The surface this binder covers, on a plasmid mobilization protein from Lachnospiraceae, is a long strip formed by two helices and the loop between them. It is mostly hydrophobic, with polar and charged side chains scattered along it. The binder, a 67-residue miniprotein, lays two helices of its own along the strip.

Target sequence: MSRQKTENILIRVTPAERKRIEEKMAQLGIRNMSAYIRKMAMDGLCVQLDLKDIREFTEQVSRIGNNLNQYAKQANATGSIYAQDITYLREQFAVLCVLCEMEEDILAKLSGLR

Starting binder: PPSPRGRAALRILKALQFALAALIAVRAAFSESDEDDEDEEEVEEVIDELIELVRRRIRRVRRFLDQ

A model of the two together, with the target as the first chain:
Amino acid sequence: MSRQKTENILIRVTPAERKRIEEKMAQLGIRNMSAYIRKMAMDGLCVQLDLKDIREFTEQVSRIGNNLNQYAKQANATGSIYAQDITYLREQFAVLCVLCEMEEDILAKLSGLR
Amino acid sequence: PPSPRGRAALRILKALQFALAALIAVRAAFSESDEDDEDEEEVEEVIDELIELVRRRIRRVRRFLDQ
Repeated sequence: MSRQKTENILIRVTPAERKRIEEKMAQLGIRNMSAYIRKMAMDGLCVQLDLKDIREFTEQVSRIGNNLNQYAKQANATGSIYAQDITYLREQFAVLCVLCEMEEDILAKLSGLR
Repeated sequence: PPSPRGRAALRILKALQFALAALIAVRAAFSESDEDDEDEEEVEEVIDELIELVRRRIRRVRRFLDQ
């Protein structure tokens, strides 16, 4: 006994859900239901992350796109370049750099799905 | 039908392509300037950096989709 398990987690599933879990375990050659569920709960973040992080990423990128489209219209109308233009564009670059990190994290987690 | 991970990546790609189109519109707005000054050159450089950043992320997502 290398590690003591002292806590219980109780879940309830429909008969169809149980059968699907057993089918996935069989495909992987895993016989221990508790070990399978524990590993998927500890290592399997993709389901929750898929929905929320993807939506947040796409919304923020789309917001930047909308702002840039409005900015392009204003730039065409004025015809002048101001110091605020440089500051604005550098701010958009910084935001996109953060979003690039978020994108890579999302893609890495999606790569773990089969 | 595309896999769930493929559908997620396509949503990411679509958003990035929208941002790229917006950046190209910004770039075009400054390409018609008649002034030859340092602020124009700096604005164009920042816009080109933004475009390159987004294009690089699009290529990354396309590689994911091709796997």

Every structure and every change in binding described here is computed, not measured. Each step mutates the best design so far, called the reference, and is judged against it.

We begin with Leu50 to Gly and Arg57 to Lys in the binder, which together are expected to lower affinity sharply. Leu50 rests on the target's Leu89, Phe93 and Leu96, while glycine makes no lasting contact. Lys57 keeps the salt bridge to target Glu104 but loses the one to Glu103. Glycine both removes a hydrophobic side chain and tends to loosen a helix, making it the likelier culprit, though the pair is not separated.

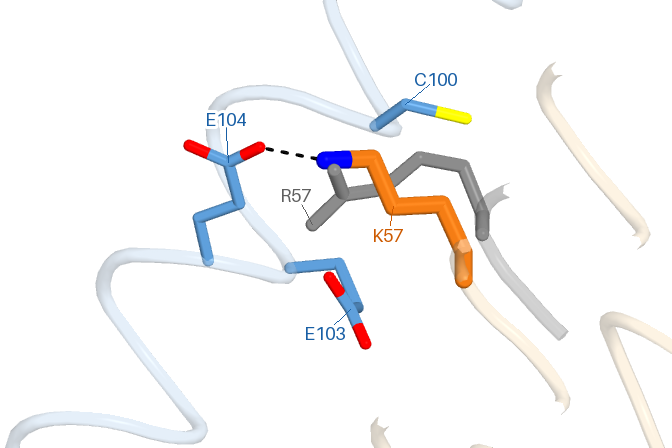
Arg57 to Lys beside target Cys100, Glu103 and Glu104, with the old side chain gray, the new one orange and the target's residues blue. Here and below, any dashes link polar atoms that lie close in one sampled model; only those that persist from model to model count as bonds in the text.

The next variant carries Phe18 to Gln and Val26 to Leu, and the predicted verdict is strongly destabilizing for binding. Phe18 lies across the target's Ser62, Gly65 and Asn66, whereas glutamine only grazes Ser62. Leu26 keeps target Tyr71 and Ala72 but, despite being larger than valine, loses Leu68. Both mutations give up packing, so either could be responsible.

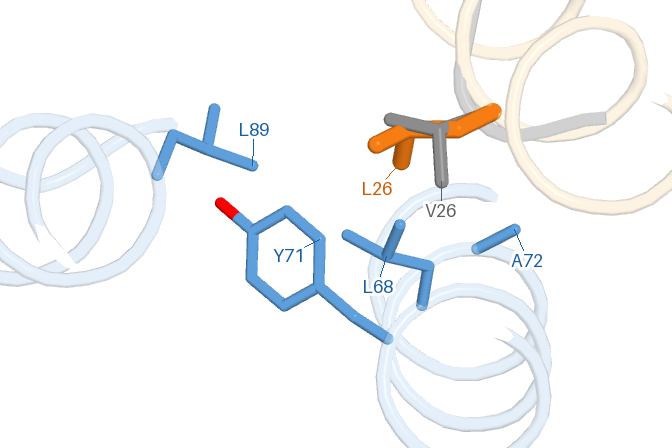
Val26 to Leu with target Leu68, Tyr71, Ala72 and Leu89.

What Arg11 to Lys and Ala29 to Glu do in the model is reduce binding. Both original residues only skim the target. Lys11 still brushes target Thr58, and Glu29 settles against target Ala72 and Asn76, but the binder's Asp39 loses target Ile86. Placing a charge against uncharged neighbors may cost more than the added contact returns.

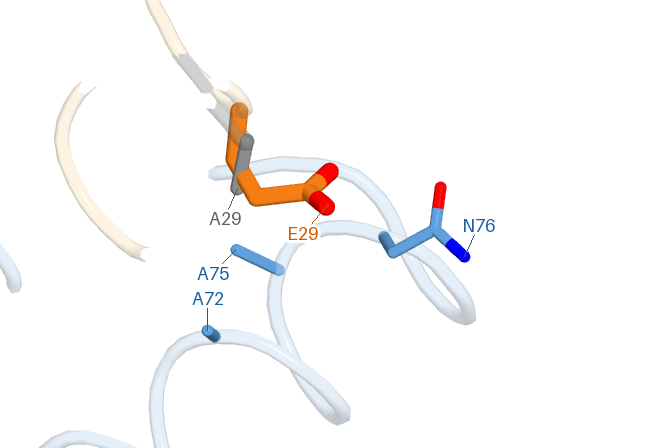
Ala29 to Glu with target Ala72, Ala75 and Asn76.

In silico, affinity after Phe18 to Val and Phe30 to Gly falls far below the reference. The complex can no longer be placed reliably, so there are no new contacts to read. We do know what is removed: the ring over target Gly65, and another against target Tyr71, Ala75 and Ile81. Losing both plausibly leaves the binder's first helix poorly anchored.

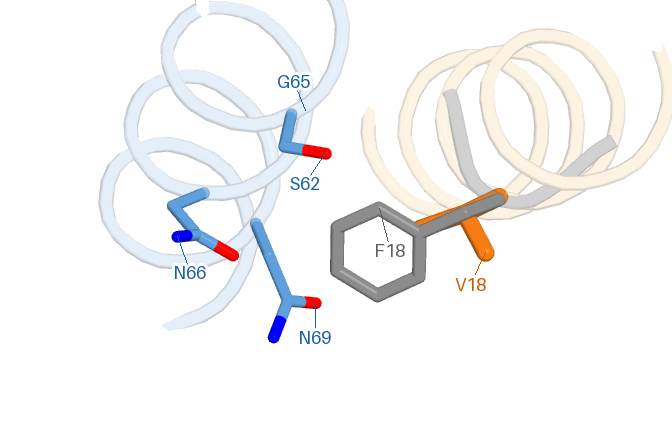
Phe18 to Val with target Ser62, Gly65, Asn66 and Asn69.

Predicted affinity following Leu16 to Ala and Phe30 to Tyr turns out much lower. Again the binding arrangement is too uncertain to inspect. Leu16 only lightly touches the target's Phe57, Val61 and Glu103, but it may help support the binder's own fold. Tyrosine, meanwhile, adds a hydroxyl to a ring that sits in largely nonpolar surroundings. Either explanation is conjecture.

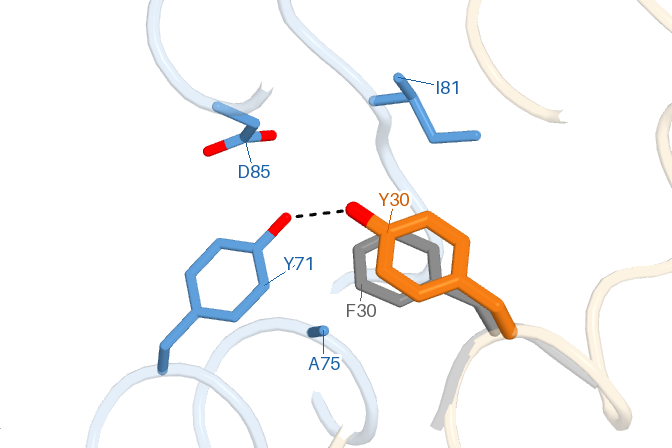
Phe30 to Tyr with target Tyr71, Ala75, Ile81 and Asp85.

Once Arg5 to Leu and Ala29 to Asp are made, the modelled interaction is severely undermined. Arg5 leans on target Leu110 in the reference, and this variant offers no trustworthy geometry for comparison. Aspartate is a poor helix former and brings a charge to position 29, which could contribute, but the loss of the arginine may matter too.

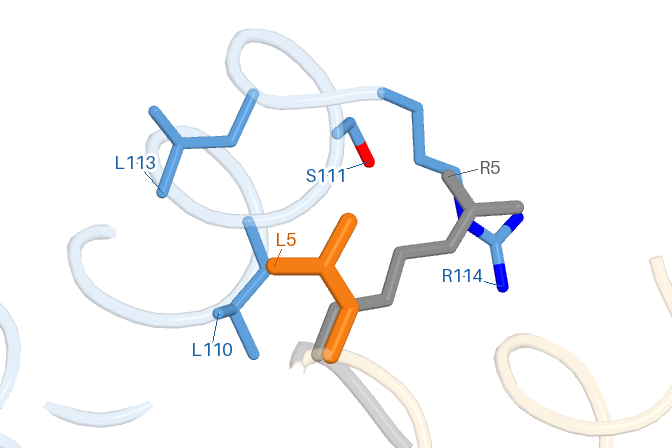
Arg5 to Leu with target Leu110, Ser111, Leu113 and Arg114.

Val43 to Phe in the binder is expected to raise affinity for the target. Valine reaches only the target's Ile86. Phenylalanine keeps that contact and extends to Ile81, Asp85 and Leu89, while the binder's Ala29 settles onto target Ala72. The ring appears to fill a mostly hydrophobic space beside the target's loop that valine is too short to occupy. With only one mutation involved, the credit is clear, and this design becomes the reference.

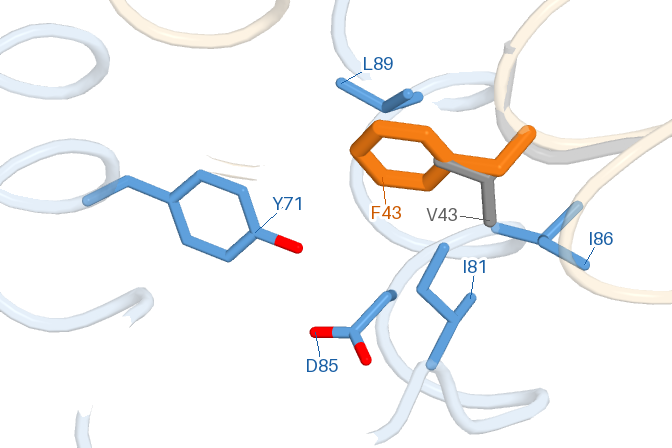
Val43 to Phe with target Tyr71, Ile81, Asp85, Ile86 and Leu89.

For Arg57 to Trp, the computed verdict is heavily destabilizing for binding. Tryptophan keeps target Cys100 and finds target Phe57 and Leu99, but gives up the salt bridges to Glu103 and Glu104. The binder's Ile12 also loses target Glu103, and its Ala29 loses Ala72. Those knock-on changes suggest that the broad, rigid ring disturbs how the helices sit.

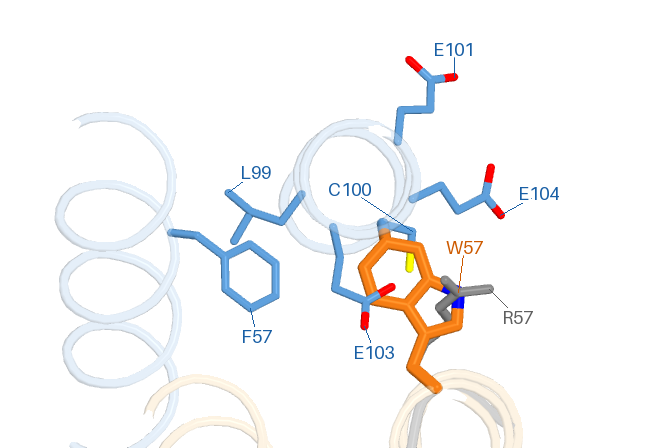
Arg57 to Trp with target Phe57, Leu99, Cys100, Glu101, Glu103 and Glu104.

Ile12 to Met and Arg57 to Met, taken together, are predicted to boost binding. Met12 keeps isoleucine's contacts with target Phe57 and Glu103 and stretches on to Ile106 and Leu107. Met57 reaches target Phe57 and Leu99, as tryptophan does, while staying against Cys100 and Glu103. The binder's Leu16 also gains a hold on target Val61.

The salt bridges from position 57 are gone here too, so they are apparently dispensable when the surrounding packing is good. Flexible methionines may fit where a stiff ring cannot, although neither is tested alone. Both join Phe43 in the new reference.

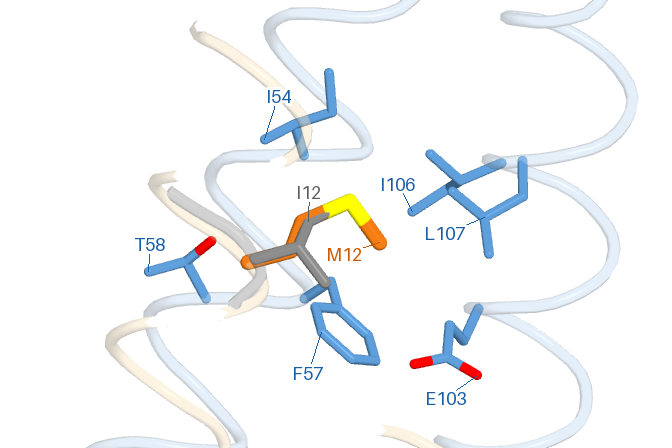
Ile12 to Met with target Ile54, Phe57, Thr58, Glu103, Ile106 and Leu107.

The Ala19 to Phe variant's computed affinity declines relative to the reference. Alanine just brushes the target's Val61 and Gly65, while phenylalanine presses on both and on Ile64, Leu68 and Leu96. The binder's Leu50 trades target Gln92 for Leu96. These richer contacts do not explain the loss, though the ring may be crowding a place where the helices need to sit close.

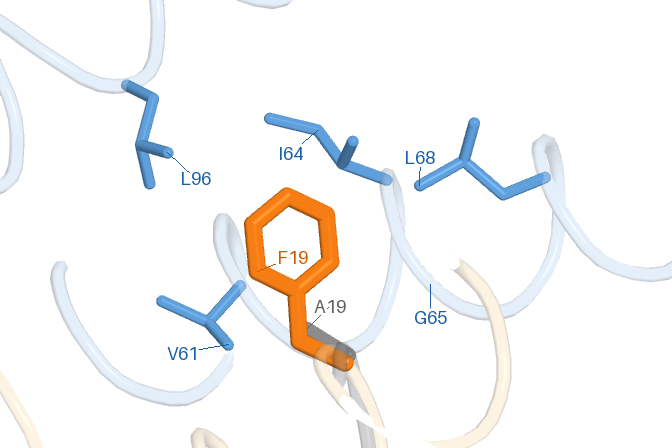
Ala19 to Phe with target Val61, Ile64, Gly65, Leu68 and Leu96.

Affinity following Ser33 to Thr is predicted to stay about the same. This residue lies in the binder's connecting loop, and neither side chain makes steady contact with the target, so the extra methyl group has little to act on. The reference keeps serine.

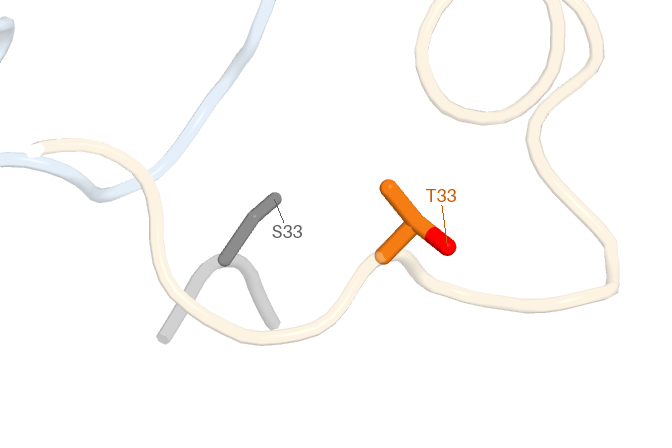
Ser33 to Thr, with the old binder laid onto the new pose and no target residue close enough to draw.

Once the binder's Val61 is changed to Thr, the modelled interaction is essentially preserved. Valine packs against target Glu103, and the similarly shaped threonine hydrogen bonds to it instead. The binder's Met57 also slips off target Leu99. The new bond may simply offset the lost packing, and valine stays.

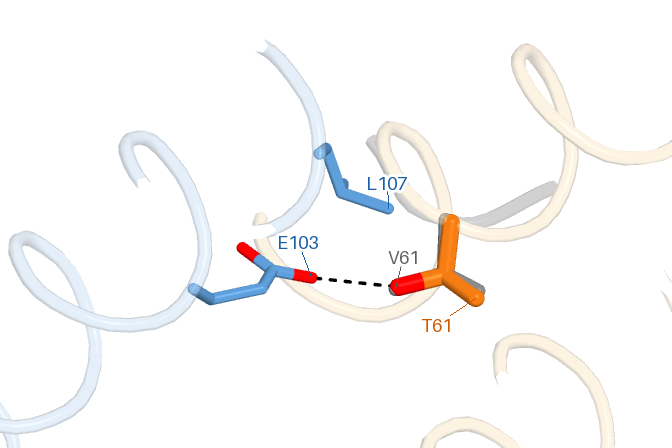
Binder Val61 to Thr with target Glu103 and Leu107.

Phe18 to His and Ala29 to Tyr in the binder are expected to lower affinity. His18 stays over target Gly65 and hydrogen bonds to Asn66, but loses Ser62. Tyr29 leaves target Ala72 for Ala75 and Asn76, donating a hydrogen bond to the Ala75 backbone. Nearby, target Tyr71 loses the binder's Phe30 and meets Phe43 instead. The new polar contacts seem not to repay the rearranged packing, perhaps because such groups already bond well with water.

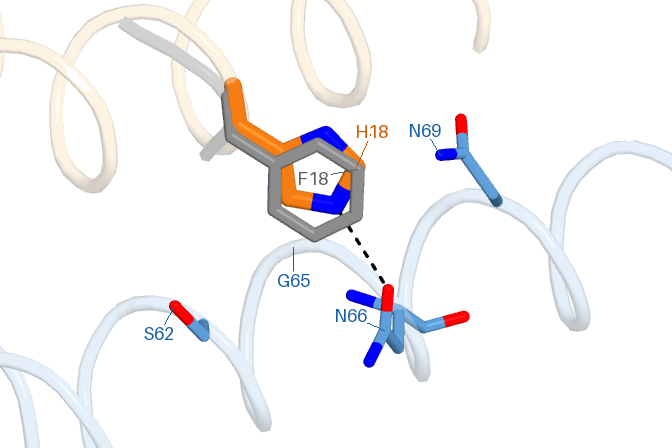
Phe18 to His with target Ser62, Gly65, Asn66 and Asn69.

For Val46 to Ile, the predicted verdict is neutral for binding. Both side chains rest on the target's Leu89 and Arg90. Isoleucine's additional carbon finds no new partner, which probably explains the tie, and the mutation is not carried forward.

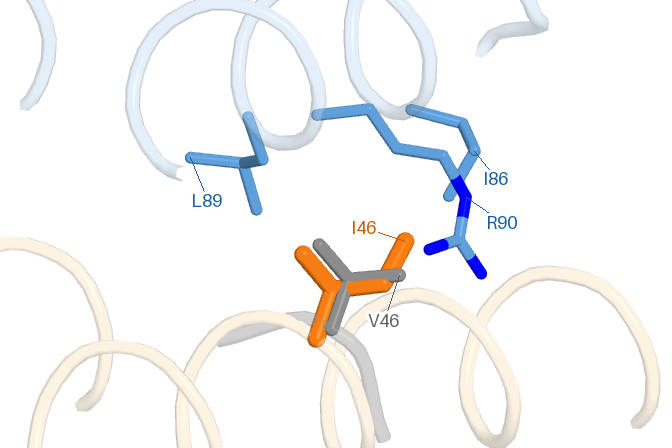
Val46 to Ile with target Ile86, Leu89 and Arg90.

What Phe64 to Tyr does, by the calculation, is leave binding roughly as it was. The ring remains on target Leu107 and Leu110, exchanging its contact with Ser111 for a hydrogen bond to the Leu110 backbone. This end of the interface seems to have room for a hydroxyl without rewarding it. The reference retains phenylalanine.

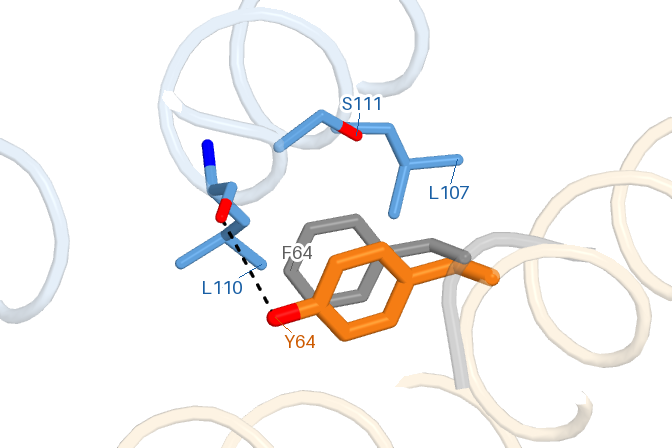
Phe64 to Tyr with target Leu107, Leu110 and Ser111.

In silico, the Glu40 to Ala variant's affinity is on par with the reference. Glutamate lies against target Ile81, which alanine scarcely reaches. That contact seems to be worth little, perhaps because the binder's Phe30 and Phe43 already cover Ile81. Glutamate stays.

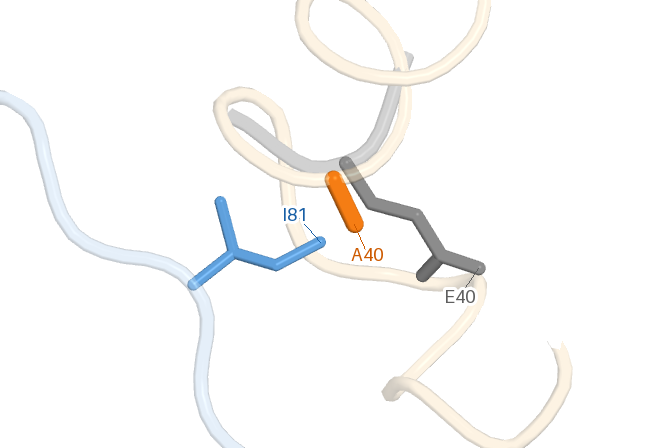
Glu40 to Ala with target Ile81.

The best design overall therefore carries Ile12 to Met, Val43 to Phe and Arg57 to Met. It is predicted to bind far better than the starting binder, and its interface is modelled with confidence.

Final binder: PPSPRGRAALRMLKALQFALAALIAVRAAFSESDEDDEDEEEFEEVIDELIELVRRMIRRVRRFLDQ

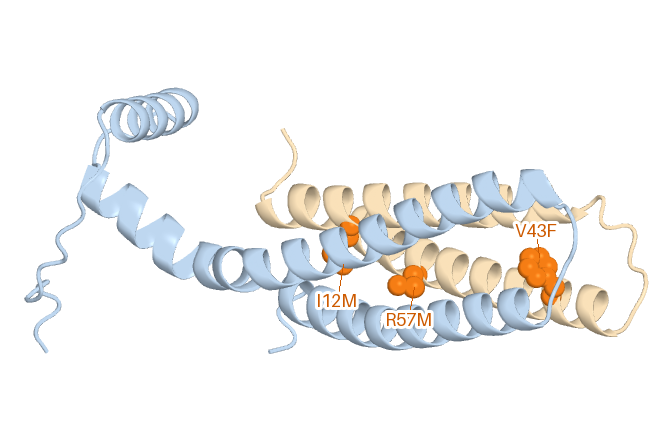
The whole final complex, with the target pale blue, the binder pale orange and the side chains that differ from the start shown as orange spheres.

For this target, the predictions favor continuous hydrophobic packing, with side chains sized to each site. Near the target's loop, that means phenylalanine at binder position 43 to cover Ile81, Ile86 and Leu89. Around the target's Phe57, Leu99, Ile106 and Leu107, it means long, flexible, nonpolar residues, supplied by the methionine pair at binder positions 12 and 57.

The binder's Phe18, Val26, Phe30 and Leu50 carry much of the remaining interface and look worth keeping, though the evidence comes from paired mutations. The same caveat applies to keeping Ala29 small and uncharged. Binder positions 33, 40, 46, 61 and 64 tolerate the changes tried, with no predicted gain.

The predictions argue against phenylalanine at binder position 19, tryptophan at 57 and glycine in place of large interface side chains. They also give no encouragement to trading packing for hydrogen bonds, which at best breaks even here.